# Editing a nanobody against MraZ

The surface covered by this nanobody spans helices, strands and a loop of its target, the transcriptional regulator MraZ from an unclassified Elusimicrobiota bacterium. Aromatic side chains lie among glutamates on the helices, with lysines and arginines nearby, while the strands and loop offer mostly polar groups.

Target sequence, possibly one domain of the protein: MLIGLYEYSIDLKGRLFIPAKFREGKNKTFIVTIGLDKCLYVYPFEKWYKLEERLENLPFKDKTEERAFKRILLSGATEVKADFQGRILLPNNLRQYAILKNNVVIIGVSNRIEIWSKDLWDKYNKSTKPLFTKHASSLEI

Starting nanobody, 113 residues: DVQLQASGGGSVQAGGSLRLSCVASQNVSRFRMLGWYRQVPGSQRERVALIFLSTIDYAGSVEGRFTISRDNAKNSIYLQMNNLKPEDSAVYYCRAKEDEAYWGQGTQVTVSS

All structures were modelled, and computation rather than experiment decided whether each edit strengthened, weakened or maintained binding. Residues are numbered sequentially along each chain, not by an antibody scheme. Each step was built on the best design so far and compared with it.

## Step 1: L53R

The binder's L53, in CDR2, rested against the target's E79. With arginine in its place, predicted affinity was essentially unchanged, and the edit was not kept. R53 still lay against E79 and added a hydrogen bond to the backbone of the target's A77. Such a bond may gain little once a flexible side chain has been pinned down and stripped of water.

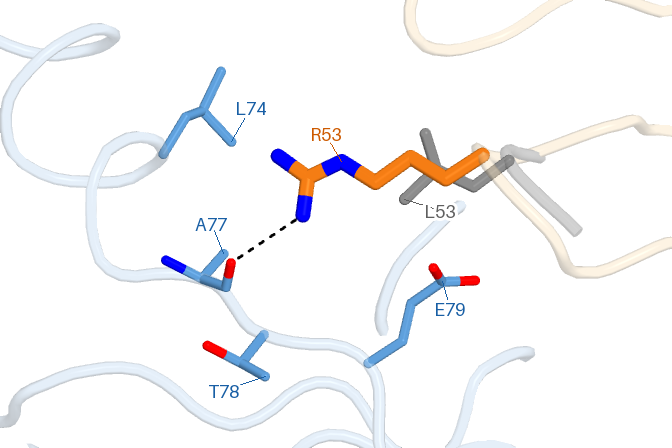
L53R near the target's L74, A77, T78 and E79, with the old side chain in gray, the new one in orange and target residues in blue. Only one of the repeated predictions is pictured each time, with dashes for its possible hydrogen bonds; the text goes by what most predictions agree on, which may be fewer bonds.

## Step 2: L53N and E100R

The leucine beside the target's E79 became asparagine, while the binder's E100 in CDR3 became arginine. E100 had formed a salt bridge with the target's K63 but also sat near its like-charged E66.

Predicted binding held level, so the starting design stayed. N53 only grazed E79, and R100 found no lasting partner, though the binder's R32 gained a hydrogen bond to the backbone of the target's A77. Losing an attraction and a repulsion together may have evened out.

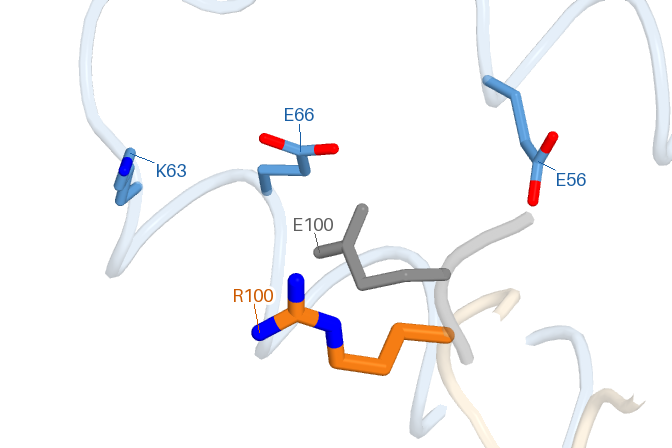
E100R with the target's E56, K63 and E66.

## Step 3: A101D

The binder's A101, in CDR3, lay against the target's E56. Predicted affinity fell when it became aspartate, and the edit was dropped. The variant could not be placed reliably on the target. In this setting, an extra negative charge beside E56 may have been the cost.

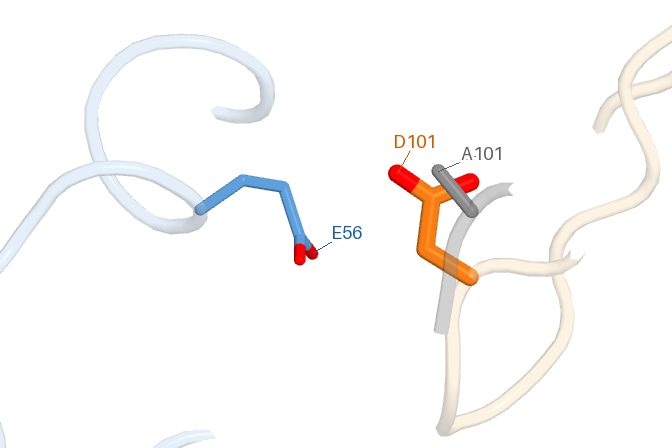
A101D beside the target's E56.

## Step 4: L53A and Y58R

Both edits lay in the binder's CDR2, where L53 touched the target's E79 and Y58 used its backbone to hydrogen-bond to the target's K26. The pair was inferior by the score and was discarded. No dependable model of the complex emerged. Alanine offers E79 less surface, and arginine could bring positive charge near K26, but neither edit can be singled out.

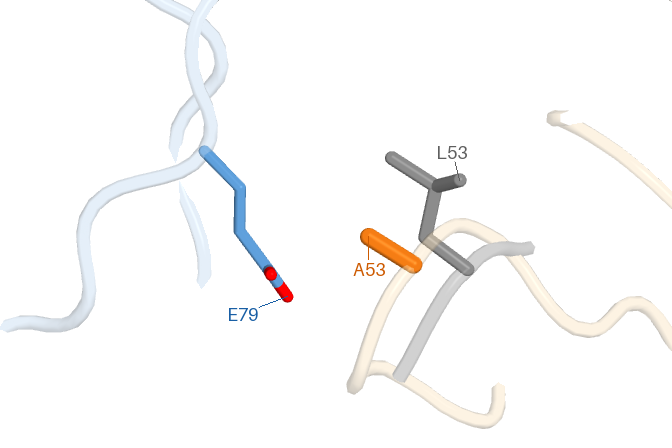
L53A next to the target's E79.

## Step 5: S54E and T55V

These CDR2 residues of the binder faced the target's strands. S54 hydrogen-bonded to the target's E79, while T55 hydrogen-bonded to its T29, E79 and K81 and nestled against T29 and F45.

Predicted binding was far weaker, and neither edit survived. The binding mode became uncertain. Valine has threonine's shape without its hydroxyl, and glutamate sets an acid against E79, so together they probably dismantled the hydrogen-bond network.

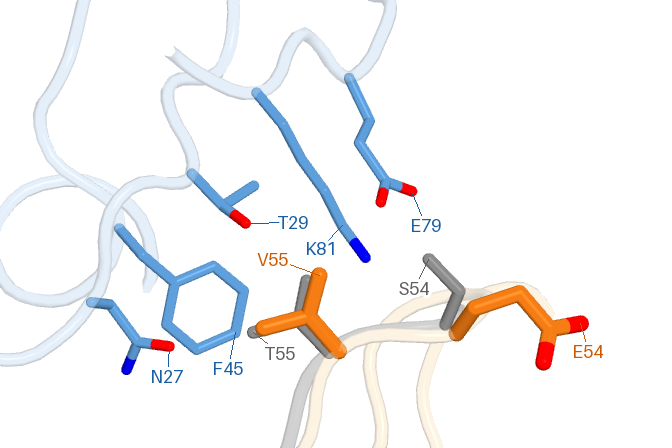
S54E and T55V among the target's N27, T29, F45, E79 and K81.

## Step 6: R32K and D57Y

In CDR1, the binder's R32 just brushed the target's L74. In CDR2, D57 hydrogen-bonded to the target's N27 and leaned on F45, close to the like charge of E46.

The double edit lowered predicted affinity and was set aside. It gave no trustworthy structure. Tyrosine removes the charge conflict but may be too bulky for aspartate's place, and the lysine could also have contributed.

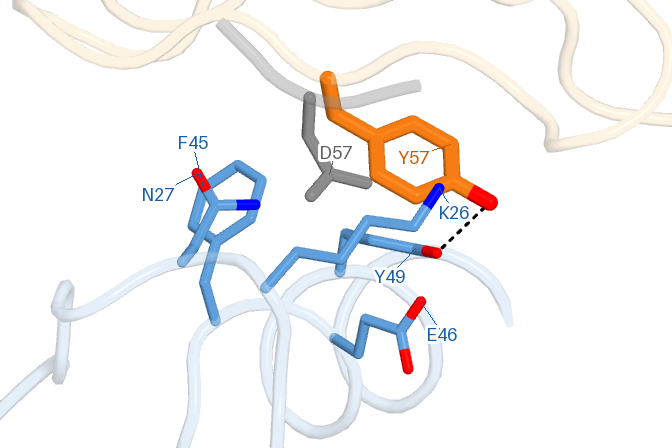
D57Y with the target's K26, N27, F45, E46 and Y49.

## Step 7: V28T

The binder's V28, in CDR1, had no persistent contact with the target. Threonine there made no real difference to predicted binding, and valine was retained. T28 also stayed clear of the interface, as might be expected for a swap of similar shapes away from the target.

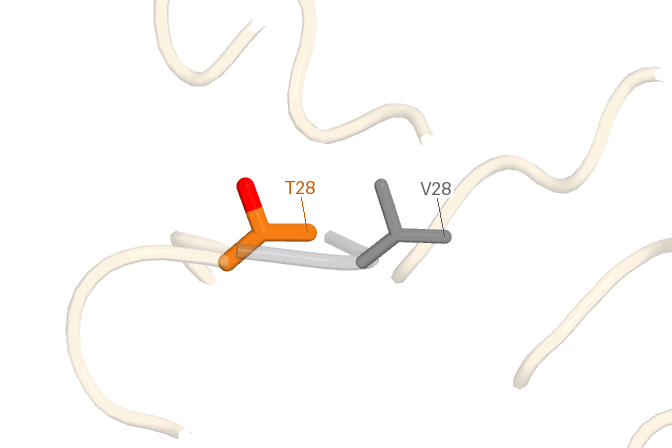
V28T, with no target residue near enough to be drawn.

## Step 8: S54A

This edit removed just the hydroxyl of the binder's S54, which hydrogen-bonded to the target's E79. Predicted affinity fell sharply, so serine stayed. The model no longer settled on a clear arrangement. Because so little else changed, the result suggests that this hydroxyl helps anchor CDR2 to the target's strand.

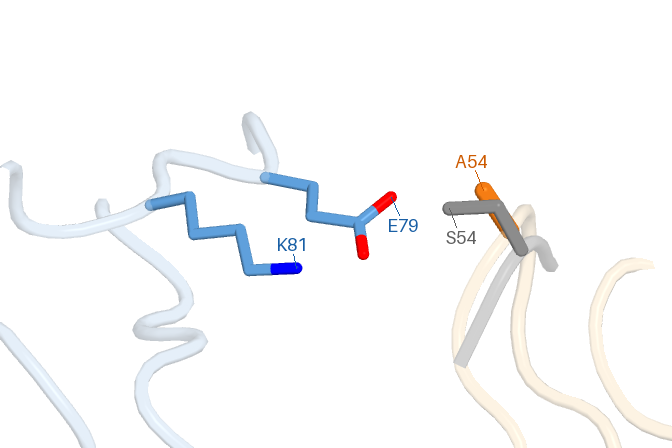
S54A beside the target's E79 and K81.

## Step 9: R32Y

The binder's R32, in light contact with the target's L74, was replaced by tyrosine. Predicted binding was weaker, and the edit was not adopted. The resulting complex was too uncertain to interpret, and arginine's slight contact does not explain the loss.

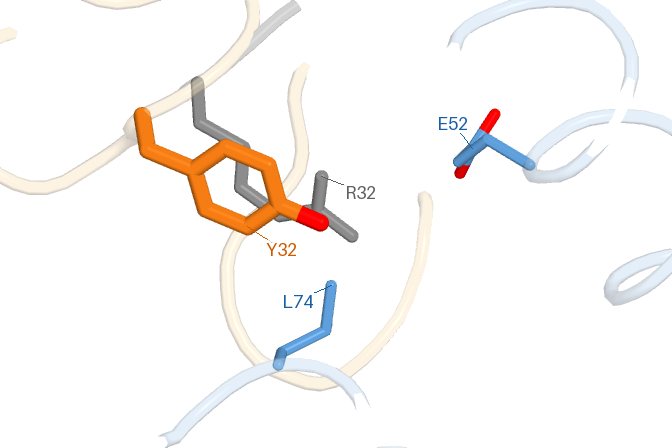
R32Y near the target's E52 and L74.

## Step 10: F52E and D57P

The binder's F52, in CDR2, sat against a hydrophobic patch formed by the target's I31, F45 and W48. D57 hydrogen-bonded to the target's N27 and touched F45.

By the score this variant was far inferior, and the starting design remained the best design so far. No convincing placement was found. Burying a charge among nonpolar groups is costly, and proline both restricts the backbone and lacks aspartate's polar side chain, so either edit could have been responsible.

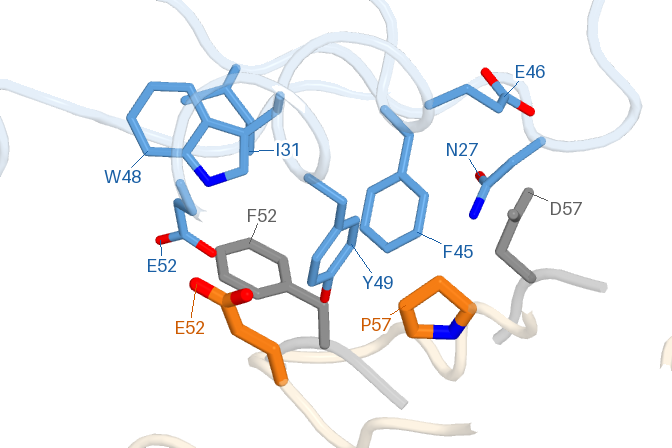
F52E and D57P with the target's N27, I31, F45, E46, W48, Y49 and E52.

## Step 11: S54T

The binder's S54, hydrogen-bonded to the target's E79, became threonine. Predicted affinity rose, making this the best design so far.

T54 kept the bond to E79 and also engaged the target's K81 through both side chain and backbone. Elsewhere, the binder's L50 gained contact with the target's F45, while its K97 no longer rested against the target's E56. Threonine preserves the hydroxyl that alanine and glutamate lacked, and its branched shape, well suited to extended backbones, may hold that group in position.

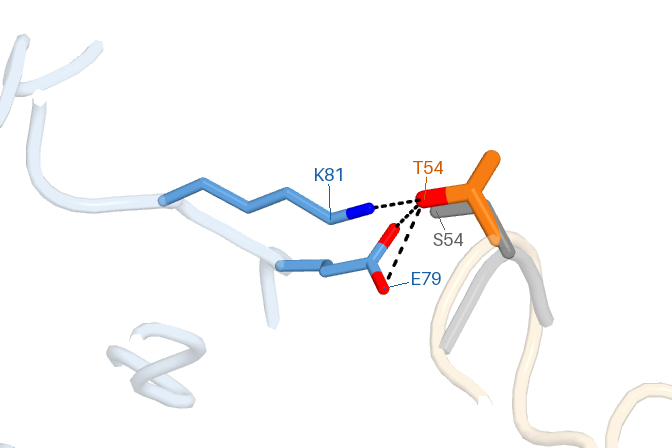
S54T with the target's E79 and K81.

## Step 12: F52Y and D99Y

Two binder residues became tyrosine. F52 lay on the target's I31, F45 and W48, while D99 in CDR3 now only skimmed the target's K70 and R71. Predicted binding was much stronger, and both edits joined S54T in the best design so far.

Y52 gave up I31 but stayed against F45 and W48, and it now touched the target's E52 and hydrogen-bonded to both W48 and E52. Y99 spread across the target's K70, R71 and L74. The binder's R32 gained a salt bridge to the target's E52, and its framework Y37 switched hydrogen-bond partners from the target's E53 to Y49, as the binder's R47 lost its own bond to Y49.

Tyrosine plausibly suits both sites: its hydroxyl can satisfy the polar rim of a hydrophobic patch, and its ring can cover the carbon chains of lysine and arginine. How the gain divides between the two edits is unknown.

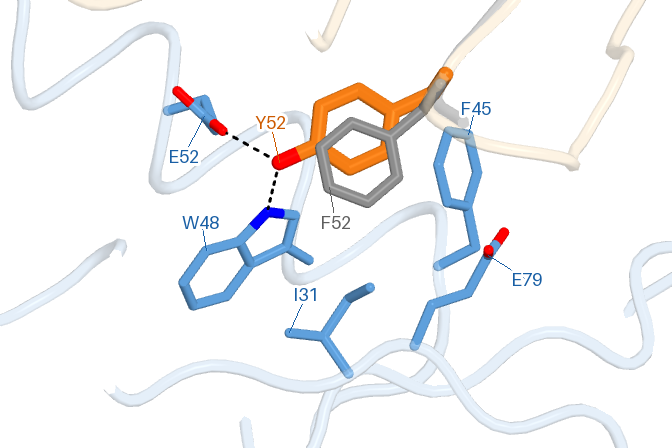
F52Y among the target's I31, F45, W48, E52 and E79.

## Step 13: L50A

The binder's L50, in CDR2, was in contact with the target's F45 and Y49. Shortening it to alanine reduced predicted affinity, so leucine was kept. A50 no longer reached the target consistently, probably leaving a gap beside the two aromatic rings.

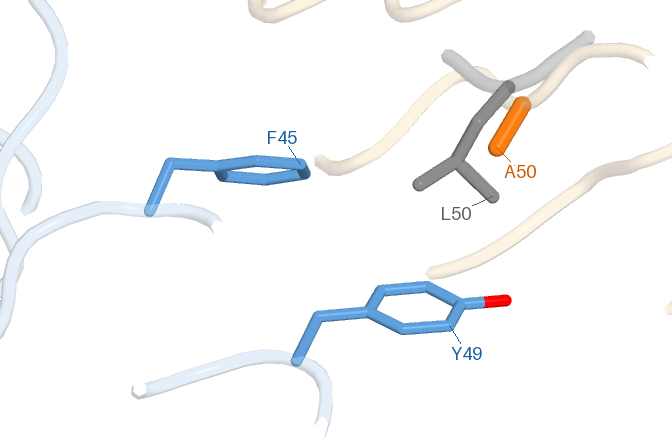
L50A facing the target's F45 and Y49.

## Step 14: R32H and A101D

By now the binder's R32 formed a salt bridge with the target's E52 and lay against L74, while A101 made only glancing contact with the target's E56. With histidine and aspartate in their places, predicted binding was stronger, and the variant became the best design so far.

H32 pressed against the target's E52 and hydrogen-bonded to it. D101 sat near the like charge of E56. The binder's R95 lost a salt bridge to E56 and gained a hydrogen bond to the target's Y49, and its K97 gained contact with E52.

A compact polar ring may fit position 32 better than a long arginine or a larger tyrosine. However, A101D alone had lowered predicted affinity in the starting design, and neither edit was tested separately here. The aspartate could have helped in its new surroundings or simply been tolerated.

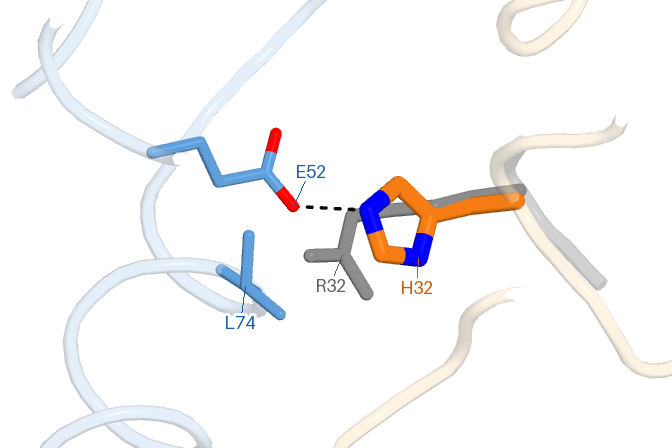
R32H near the target's E52 and L74.

## Step 15: L53P

The binder's L53, still resting on the target's E79, became proline. Predicted affinity dropped steeply, and the edit was rejected. The complex could not be modelled with confidence. Since arginine had been tolerated here, the likelier problem was proline's constrained backbone, which could displace the neighboring T54 and T55.

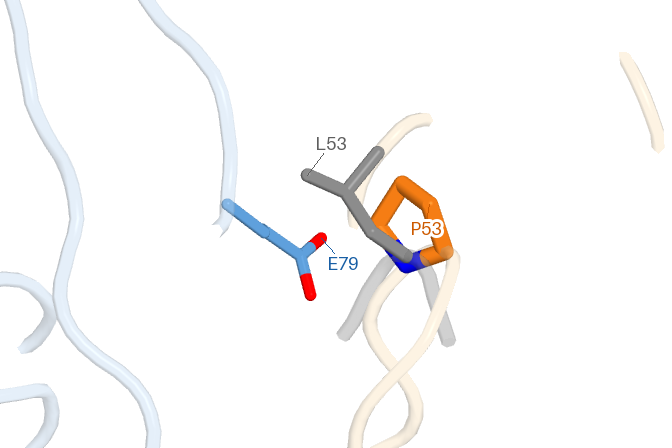
L53P beside the target's E79.

## Step 16: Y52E

The binder's Y52 lay against the target's F45, W48 and E52 and hydrogen-bonded to the latter two. Glutamate left the design far inferior by the score, so tyrosine stayed. There was no reliable bound structure to inspect. Losing the ring and placing an acid beside the target's E52 probably both hurt, consistent with step 10.

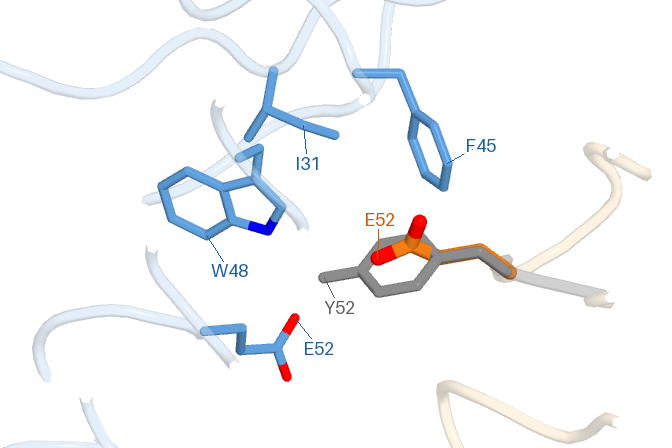
Y52E laid onto the earlier design's pose, with the target's I31, F45, W48 and E52.

## The final design

The best design overall came from step 14 and carried R32H, F52Y, S54T, D99Y and A101D. Its predicted binding was far stronger than that of the start, and its interface was modelled with confidence.

Final nanobody: DVQLQASGGGSVQAGGSLRLSCVASQNVSRFHMLGWYRQVPGSQRERVALIYLTTIDYAGSVEGRFTISRDNAKNSIYLQMNNLKPEDSAVYYCRAKEYEDYWGQGTQVTVSS

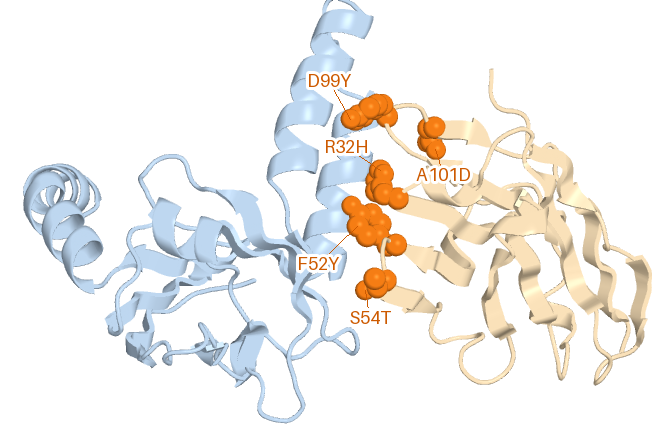
The whole final complex, with the target in pale blue, the binder in pale orange and side chains that differ from the start as orange spheres.

## What this target wants from a binder

The predictions favor an interface centered on CDR2. Binder position 50 suits a hydrophobic side chain long enough to reach the target's F45 and Y49. Position 52 suits an aromatic ring against the target's F45 and W48, with tyrosine adding hydrogen bonds. Position 54 calls for a small hydroxyl-bearing residue, preferably threonine, which works alongside T55 to engage the target's T29, E79 and K81.

Around that center, the best model has tyrosine at binder position 99 covering the target's R67, K70, R71 and L74, and histidine at 32 meeting the target's E52. Both arrived in paired edits, so their individual value is less certain. Binder positions 28 and 100 tolerated the changes tried, as did 53 with arginine or asparagine.

The predictions argue against glutamate at binder position 52, loss of the hydroxyl at 54, proline at 53 and alanine at 50. They also counsel caution in replacing T55 or D57, and with tyrosine at 32 or aspartate at 101 when introduced alone.